# Swaps in a minibinder against a bacterial DUF3168 domain-containing protein

Target sequence: MFFPRITDVYACIHKTLREDSVIRKCMGTVDMENEMHIQKRMSPKEALNNQIPLIAFYKSFVQKERNNNIHVVTFDFDIYTNDGVELALDLADRINQLFDNQSLQLFKGVFFKGQYVGFAEVASEIEHSYKYFTRFEFIFEIEGCS

Starting binder sequence: NRIRELEREIERLENRYDEVDREGEYASSPEEMERLQEELEELFAEINRLEYELYREELREEERRNQ

Modelled complex:
Amino acid sequence: MFFPRITDVYACIHKTLREDSVIRKCMGTVDMENEMHIQKRMSPKEALNNQIPLIAFYKSFVQKERNNNIHVVTFDFDIYTNDGVELALDLADRINQLFDNQSLQLFKGVFFKGQYVGFAEVASEIEHSYKYFTRFEFIFEIEGCS
Amino acid sequence: NRIRELEREIERLENRYDEVDREGEYASSPEEMERLQEELEELFAEINRLEYELYREELREEERRNQ
């Protein structure tokens, strides 16, 4: 028995966001532009105006739950907008719908389920933008353990 | 040929990412955590670039097959 690679988890989350029609509508993106607007990374260090609206998501290093067959990882989804809070709330609401209490299959026999933790506005590193984040815990269970 | 090369390099970087991520679970100071986060960011920047290049190469291969 082994736990999944974290990069497989990133890929599954990224795919879920990238393929969601509501996220794409909110962001006004086409397929190839999704990689510029939905990124597997910690907050950008440089301002890139053509990437806003931007969802940047990453795993935090806060982990504690190693209980037999249960593993928990925390992800933050940073949302940057130019338009104030309304777009950020629409995106955060949709992210919540996609992951809160939702079971996603990583690969055969391995599932993870998100639990919403919280949402807040924070100071933005990108000039003339607003920043919000939504935080989730993802709980992993491996098939074959009752 | 080029597709296989890209796939191997992406896998190598993903394995390195997973190694660094595991090291982060044992990081004992904010400075160590920051260094590890910077490395993770660099790795994903390169992985993302190679994945885009792989997509482009797969598209070229598909176009050739439809000739």

All structures and binding outcomes here are computed predictions, not measurements.

## Trial 1: D to E at position 21, L to I at 40, E to N at 51

Under these swaps, the binder's predicted affinity moves downward. In the starting binder, D21 touches target I6 and forms a salt bridge with target K59, L40 lies against target F61, and E51 pairs with target K40. The variant cannot be placed reliably, so no swap can be singled out. The starting sequence remains the working design.

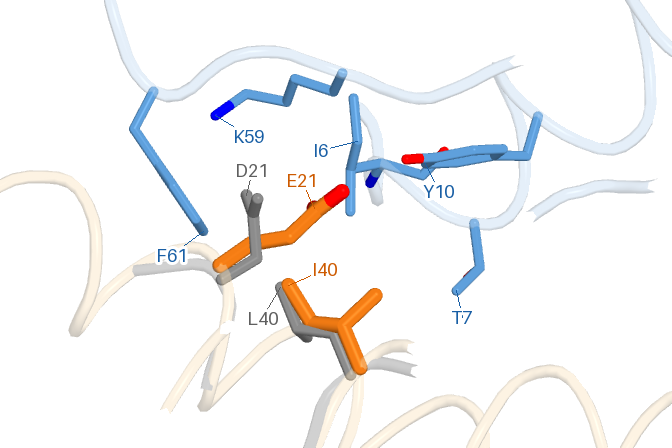
Binder D to E at position 21 and L to I at 40, overlaid on the earlier pose, with old side chains gray, new ones orange and target residues, including I6, K59 and F61, blue. Each close-up shows one of several predicted models, with close polar atoms joined by dashes; some don't hold up in repeat predictions, and the text doesn't count them.

## Trial 2: N to D at position 15, D to E at 21, G to A at 24

With these swaps, modelled affinity falls, and none is kept. Binder N15 originally hydrogen-bonds to target R5, D21 pairs with target K59, and G24 grazes target F61. The new contacts are uncertain. Both losses so far include binder E21, but neither isolates it.

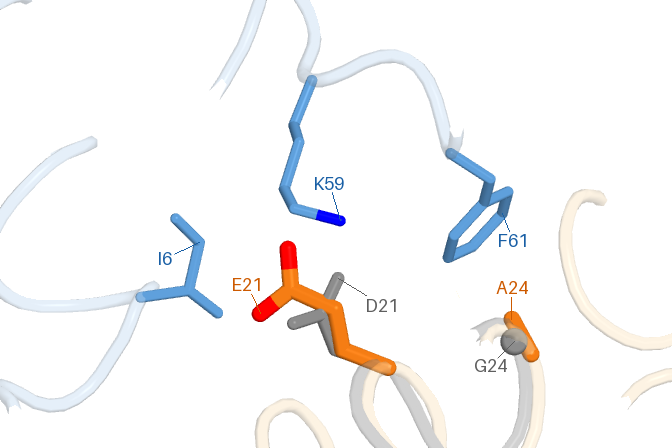
Binder D to E at position 21 and G to A at 24, overlaid on the earlier pose, with target I6, K59 and F61.

## Trial 3: R to M at position 22

Predicted binding improves with this swap. Neither side chain holds a lasting contact with the target, but binder E25, a helical turn away, now rests against target F61. The benefit may be indirect, with removal of the positive charge letting E25 settle differently. M22 enters the working design.

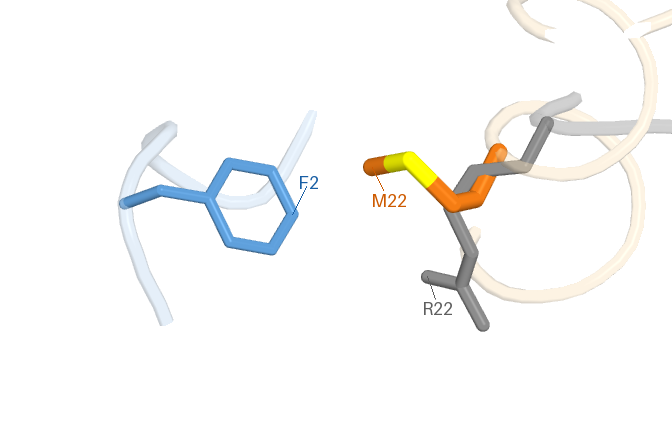
Binder R to M at position 22, with target F2.

## Trial 4: E to S at position 14, E to L at 41

The computed verdict is a large loss, and both swaps are dropped. Binder E14 lies against target T7 and E41 against target M42, whereas the variant has no dependable pose. Serine may be too short and leucine the wrong shape, but their effects cannot be separated.

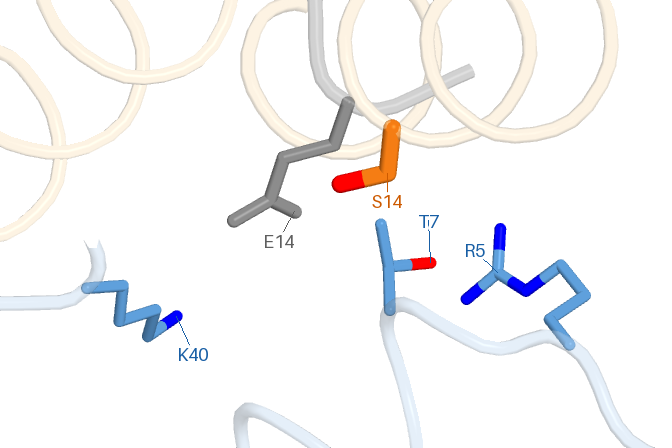
Binder E to S at position 14, with target R5, T7 and K40.

## Trial 5: E to L at position 25

This swap is strongly unfavorable for predicted binding. Besides touching target F61, binder E25 forms salt bridges with target K59 and K64. Leucine could suit an aromatic neighbor but cannot pair with lysines, so lost charge attraction is a plausible cause, although the new pose is unresolved. E25 stays.

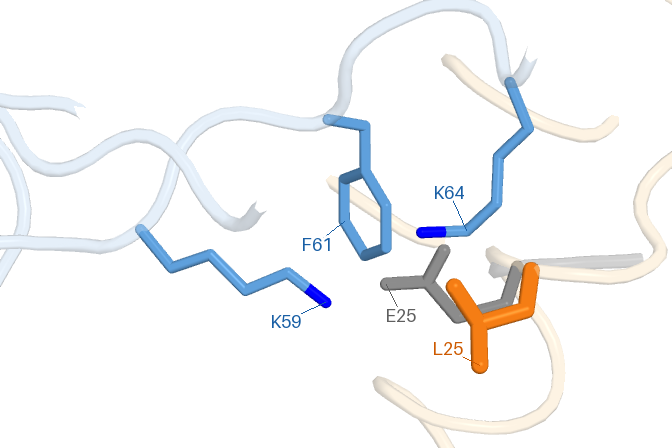
Binder E to L at position 25, overlaid on the earlier pose, with target K59, F61 and K64.

## Trial 6: G to W at position 24, F to Y at 44

Under these swaps, expected affinity moves sharply downward. Binder G24 sits at the edge of target F61, and F44 rests on target Y10 and K40. A bulky indole or an added hydroxyl might fit poorly, but no trustworthy pose shows which matters. The working design is unchanged.

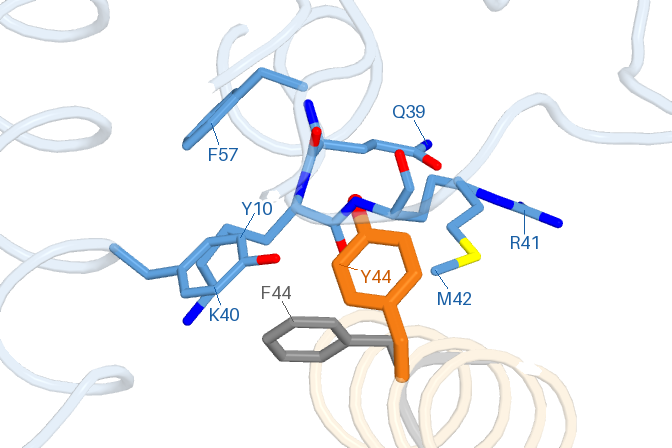
Binder F to Y at position 44, overlaid on the earlier pose, with target Y10, K40, R41 and M42.

## Trial 7: E to A at position 14, D to V at 18, D to N at 21

With these swaps, predicted affinity falls steeply, and all are discarded. Binder D18 pairs with target R5 and hydrogen-bonds to the backbone of target I6 and T7, as well as the T7 side chain. Valine can make none of these bonds. Alanine also shortens the side chain that meets target T7, and asparagine removes the charge facing target K59. Any of these could contribute, as the variant's placement is uncertain.

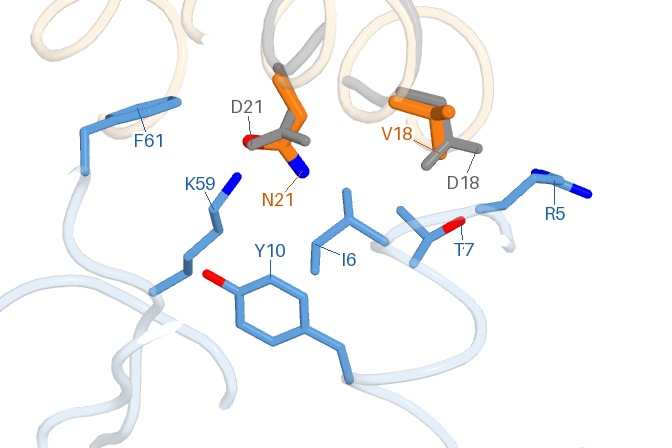
Binder D to V at position 18 and D to N at 21, overlaid on the earlier pose, with target R5, I6, T7 and K59.

## Trial 8: M to L at position 22, E to Q at 25, E to K at 41

Modelled binding worsens greatly with this set. Binder M22 has no lasting target contact, E25 pairs with target K59 and K64, and E41 touches target M42. No reliable pose emerges. Neutralizing position 25 may hurt, consistent with trial 5, but the other swaps could share responsibility. None is carried forward.

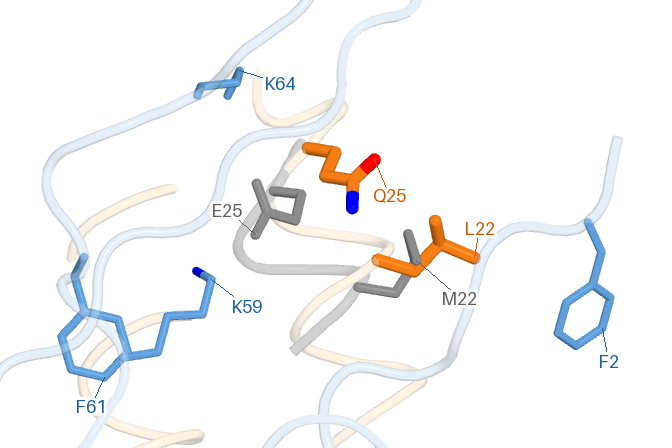
Binder E to Q at position 25 and M to L at 22, with target F2, K59, F61 and K64.

## Trial 9: N to Y at position 15, G to F at 24

The predicted verdict is a loss. Binder Y15 gives up the hydrogen bond that asparagine makes to target R5. The new F24 reaches target F61, but binder E25 and M33 lose their hold on that ring, suggesting that the added bulk displaces existing contacts. The working design stands.

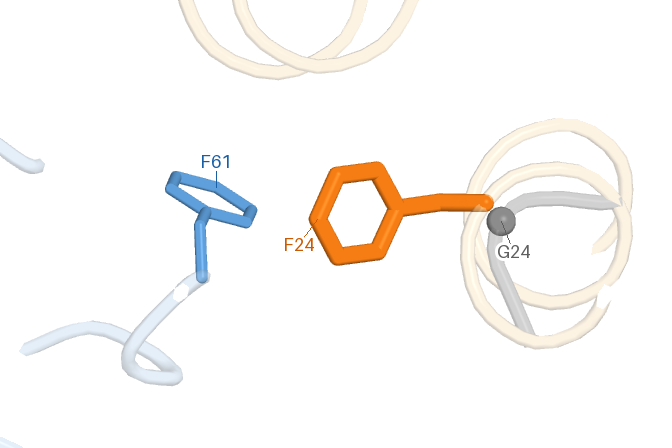
Binder G to F at position 24, with target F61.

## Trial 10: L to W at position 59

This swap is favorable for computed binding. Binder L59, late in the second helix, makes no persistent target contact, whereas W59 lies against target M32. The larger ring probably spans a gap that leucine cannot, and methionine is a good partner for an aromatic face. W59 joins the working design.

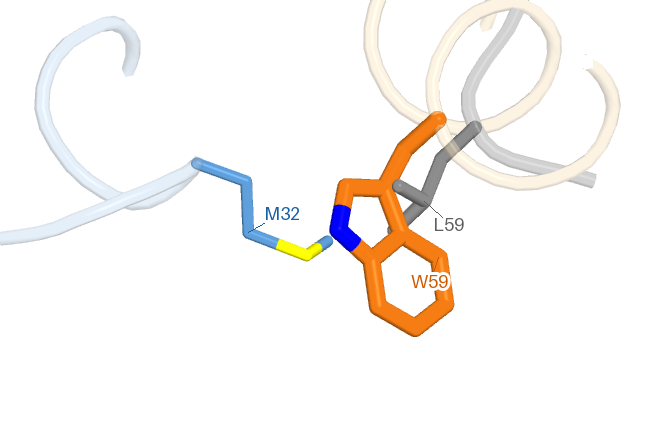
Binder L to W at position 59, with the old binder overlaid on the new pose beside target M32.

## Trial 11: E to R at position 14, N to D at 15, D to H at 18

Under these swaps, predicted affinity moves sharply upward. Binder R14 keeps glutamate's contact with target T7, adds a salt bridge to target D8, and lies along target R5 despite their like charges. Binder D15 turns a glancing contact with R5 into a salt bridge. Binder H18 rests on target F3 and R5, giving up aspartate's salt bridge and hydrogen bonds.

The pose also shifts. Binder F44 gains target R41 and M42, and N48 hydrogen-bonds to target K40, while Y17 leaves target Y10 and D21 loosens from target I6. Better charge matching and the new seating may explain the gain, but no single swap can be credited. All three are kept.

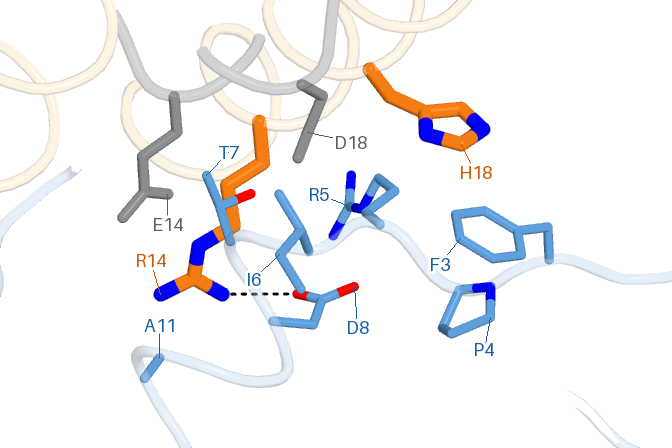
Binder D to H at position 18 and E to R at 14, with target F3, R5, T7 and D8.

## Trial 12: L to A at position 13

With this swap, modelled affinity stays about where it was. Neither residue consistently engages the target, and a new contact between binder I47 and target T7 brings no evident benefit. The working design retains L13.

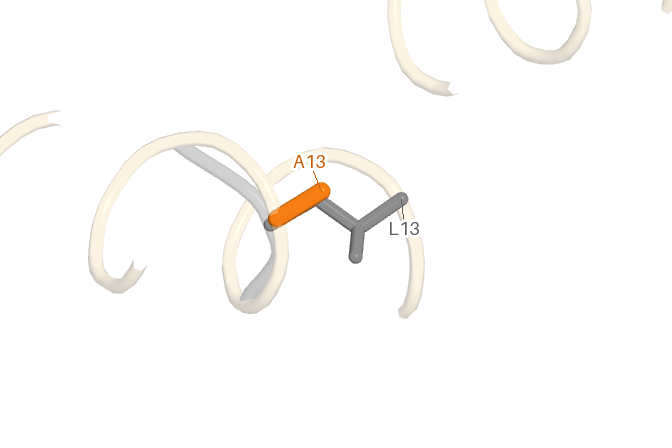
Binder L to A at position 13, with no target residue near enough to draw.

## Trial 13: D to E at position 21, Y to S at 52

Expected binding improves with this pair, and both swaps are adopted. Binder D21 only brushes target I6, whereas the longer E21 forms a salt bridge with target K59. Binder S52 replaces tyrosine's packing against target E35 with a hydrogen bond. Nearby, binder Y55 gains target M32 but loses its contact with target H14 and its hydrogen bond to target R18.

Binder E21 also appears in the losses of trials 1 and 2. Its reach may help only in the shifted pose, or the accompanying swaps may decide each result.

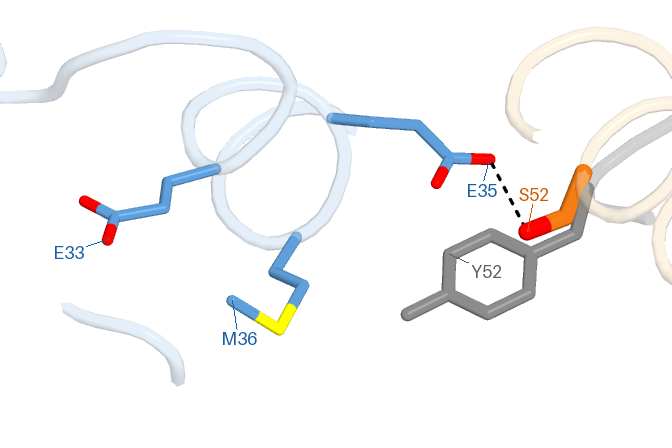
Binder Y to S at position 52, with target E33, E35 and M36.

## Trial 14: N to F at position 48

The modelled verdict is a large loss. Binder N48 hydrogen-bonds to the backbone and side chain of target K40. Phenylalanine touches target K40 and H14 but cannot supply those bonds, and the salt bridge from binder E21 to target K59 also disappears. Polar bonding appears more valuable here than nonpolar bulk, and N48 stays.

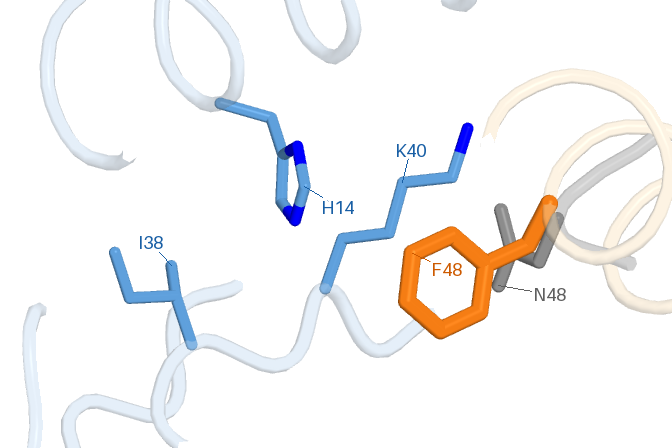
Binder N to F at position 48, with target H14, I38 and K40.

## Trial 15: E to K at position 41, E to R at 51

These swaps are strongly unfavorable for predicted binding, and neither is kept. Binder E41 touches target M42, and E51 pairs with target K40. Reversing both charges near target K40 and R41 plausibly causes repulsion, though the variant's pose is too uncertain to confirm it.

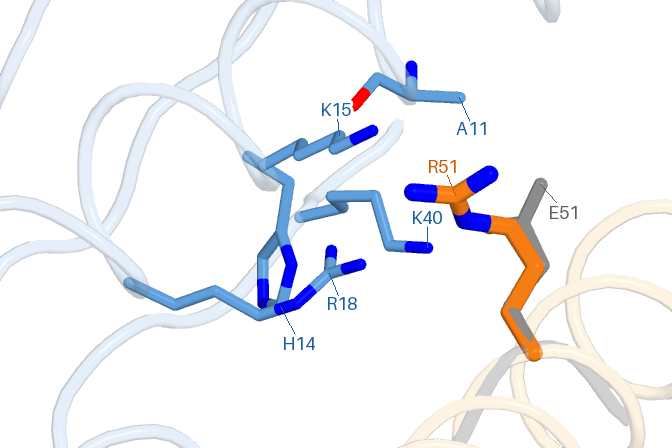
Binder E to R at position 51, overlaid on the earlier pose, with target H14, K15, R18 and K40.

## Trial 16: R to L at position 14

Under this swap, computed affinity moves far downward. Binder R14 lies against target R5 and T7 and pairs with target D8, while the leucine variant has no well-defined placement. Arginine's reach and charge probably outweigh any repulsion from R5 in this pose. The working design keeps R14.

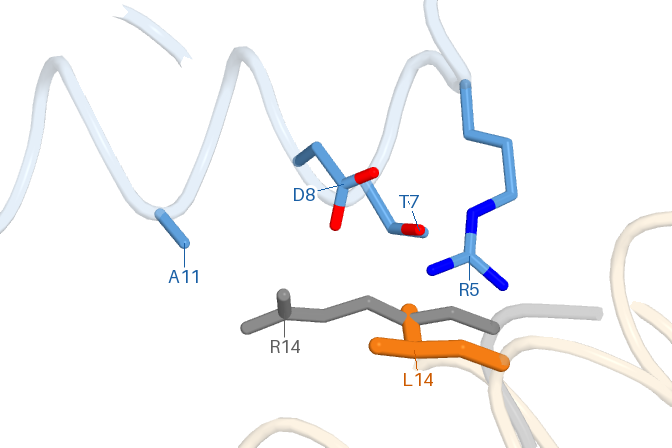
Binder R to L at position 14, with target R5, T7, D8 and A11.

## The resulting design

The best design is that of trial 13, predicted to bind far better than the start, with a confidently modelled interface. Its new residues are R14, D15, H18, E21, M22, S52 and W59.

Final binder sequence: NRIRELEREIERLRDRYHEVEMEGEYASSPEEMERLQEELEELFAEINRLESELYREEWREEERRNQ

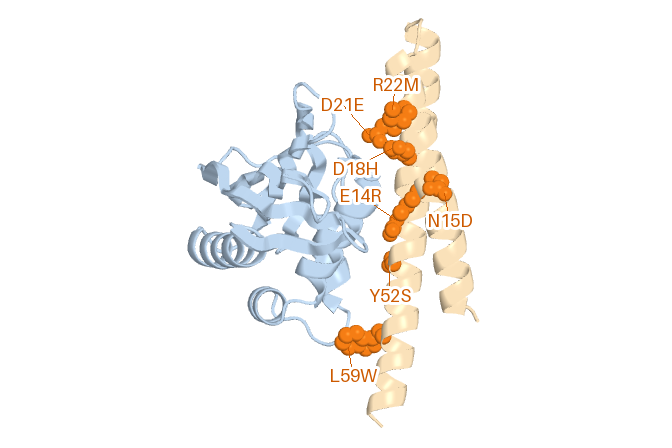
The whole final complex, with the target pale blue, the binder pale orange and side chains that differ from the start as orange spheres.

## What the target wants from a binder

On the binder's first helix, the predictions favor matched charges: acidic E11 and D15 beside target R5, a long basic R14 reaching target D8, and acidic E21 reaching target K59. Binder Y17 adds ring packing against target I6, T7 and M42, as H18 does against target R5. Binder M22 seems to help indirectly.

On the second helix, they favor aromatic F44 against target Y10, K40, R41 and M42, with E41 also touching M42, and polar N48 and acidic E51 holding K40. Farther along, the small hydroxyl-bearing S52 bonds to target E35, while binder Y55, R56 and the large aromatic W59 gather around target M32.

The predictions disfavor replacing charge-paired or hydrogen-bonded side chains with hydrophobic ones, as single swaps show at binder positions 14 and 48 and, in the earlier pose, 25. Evidence against enlarging binder G24, adding a hydroxyl to F44, or replacing E41 or E51 is less direct, because it comes only from combined swaps.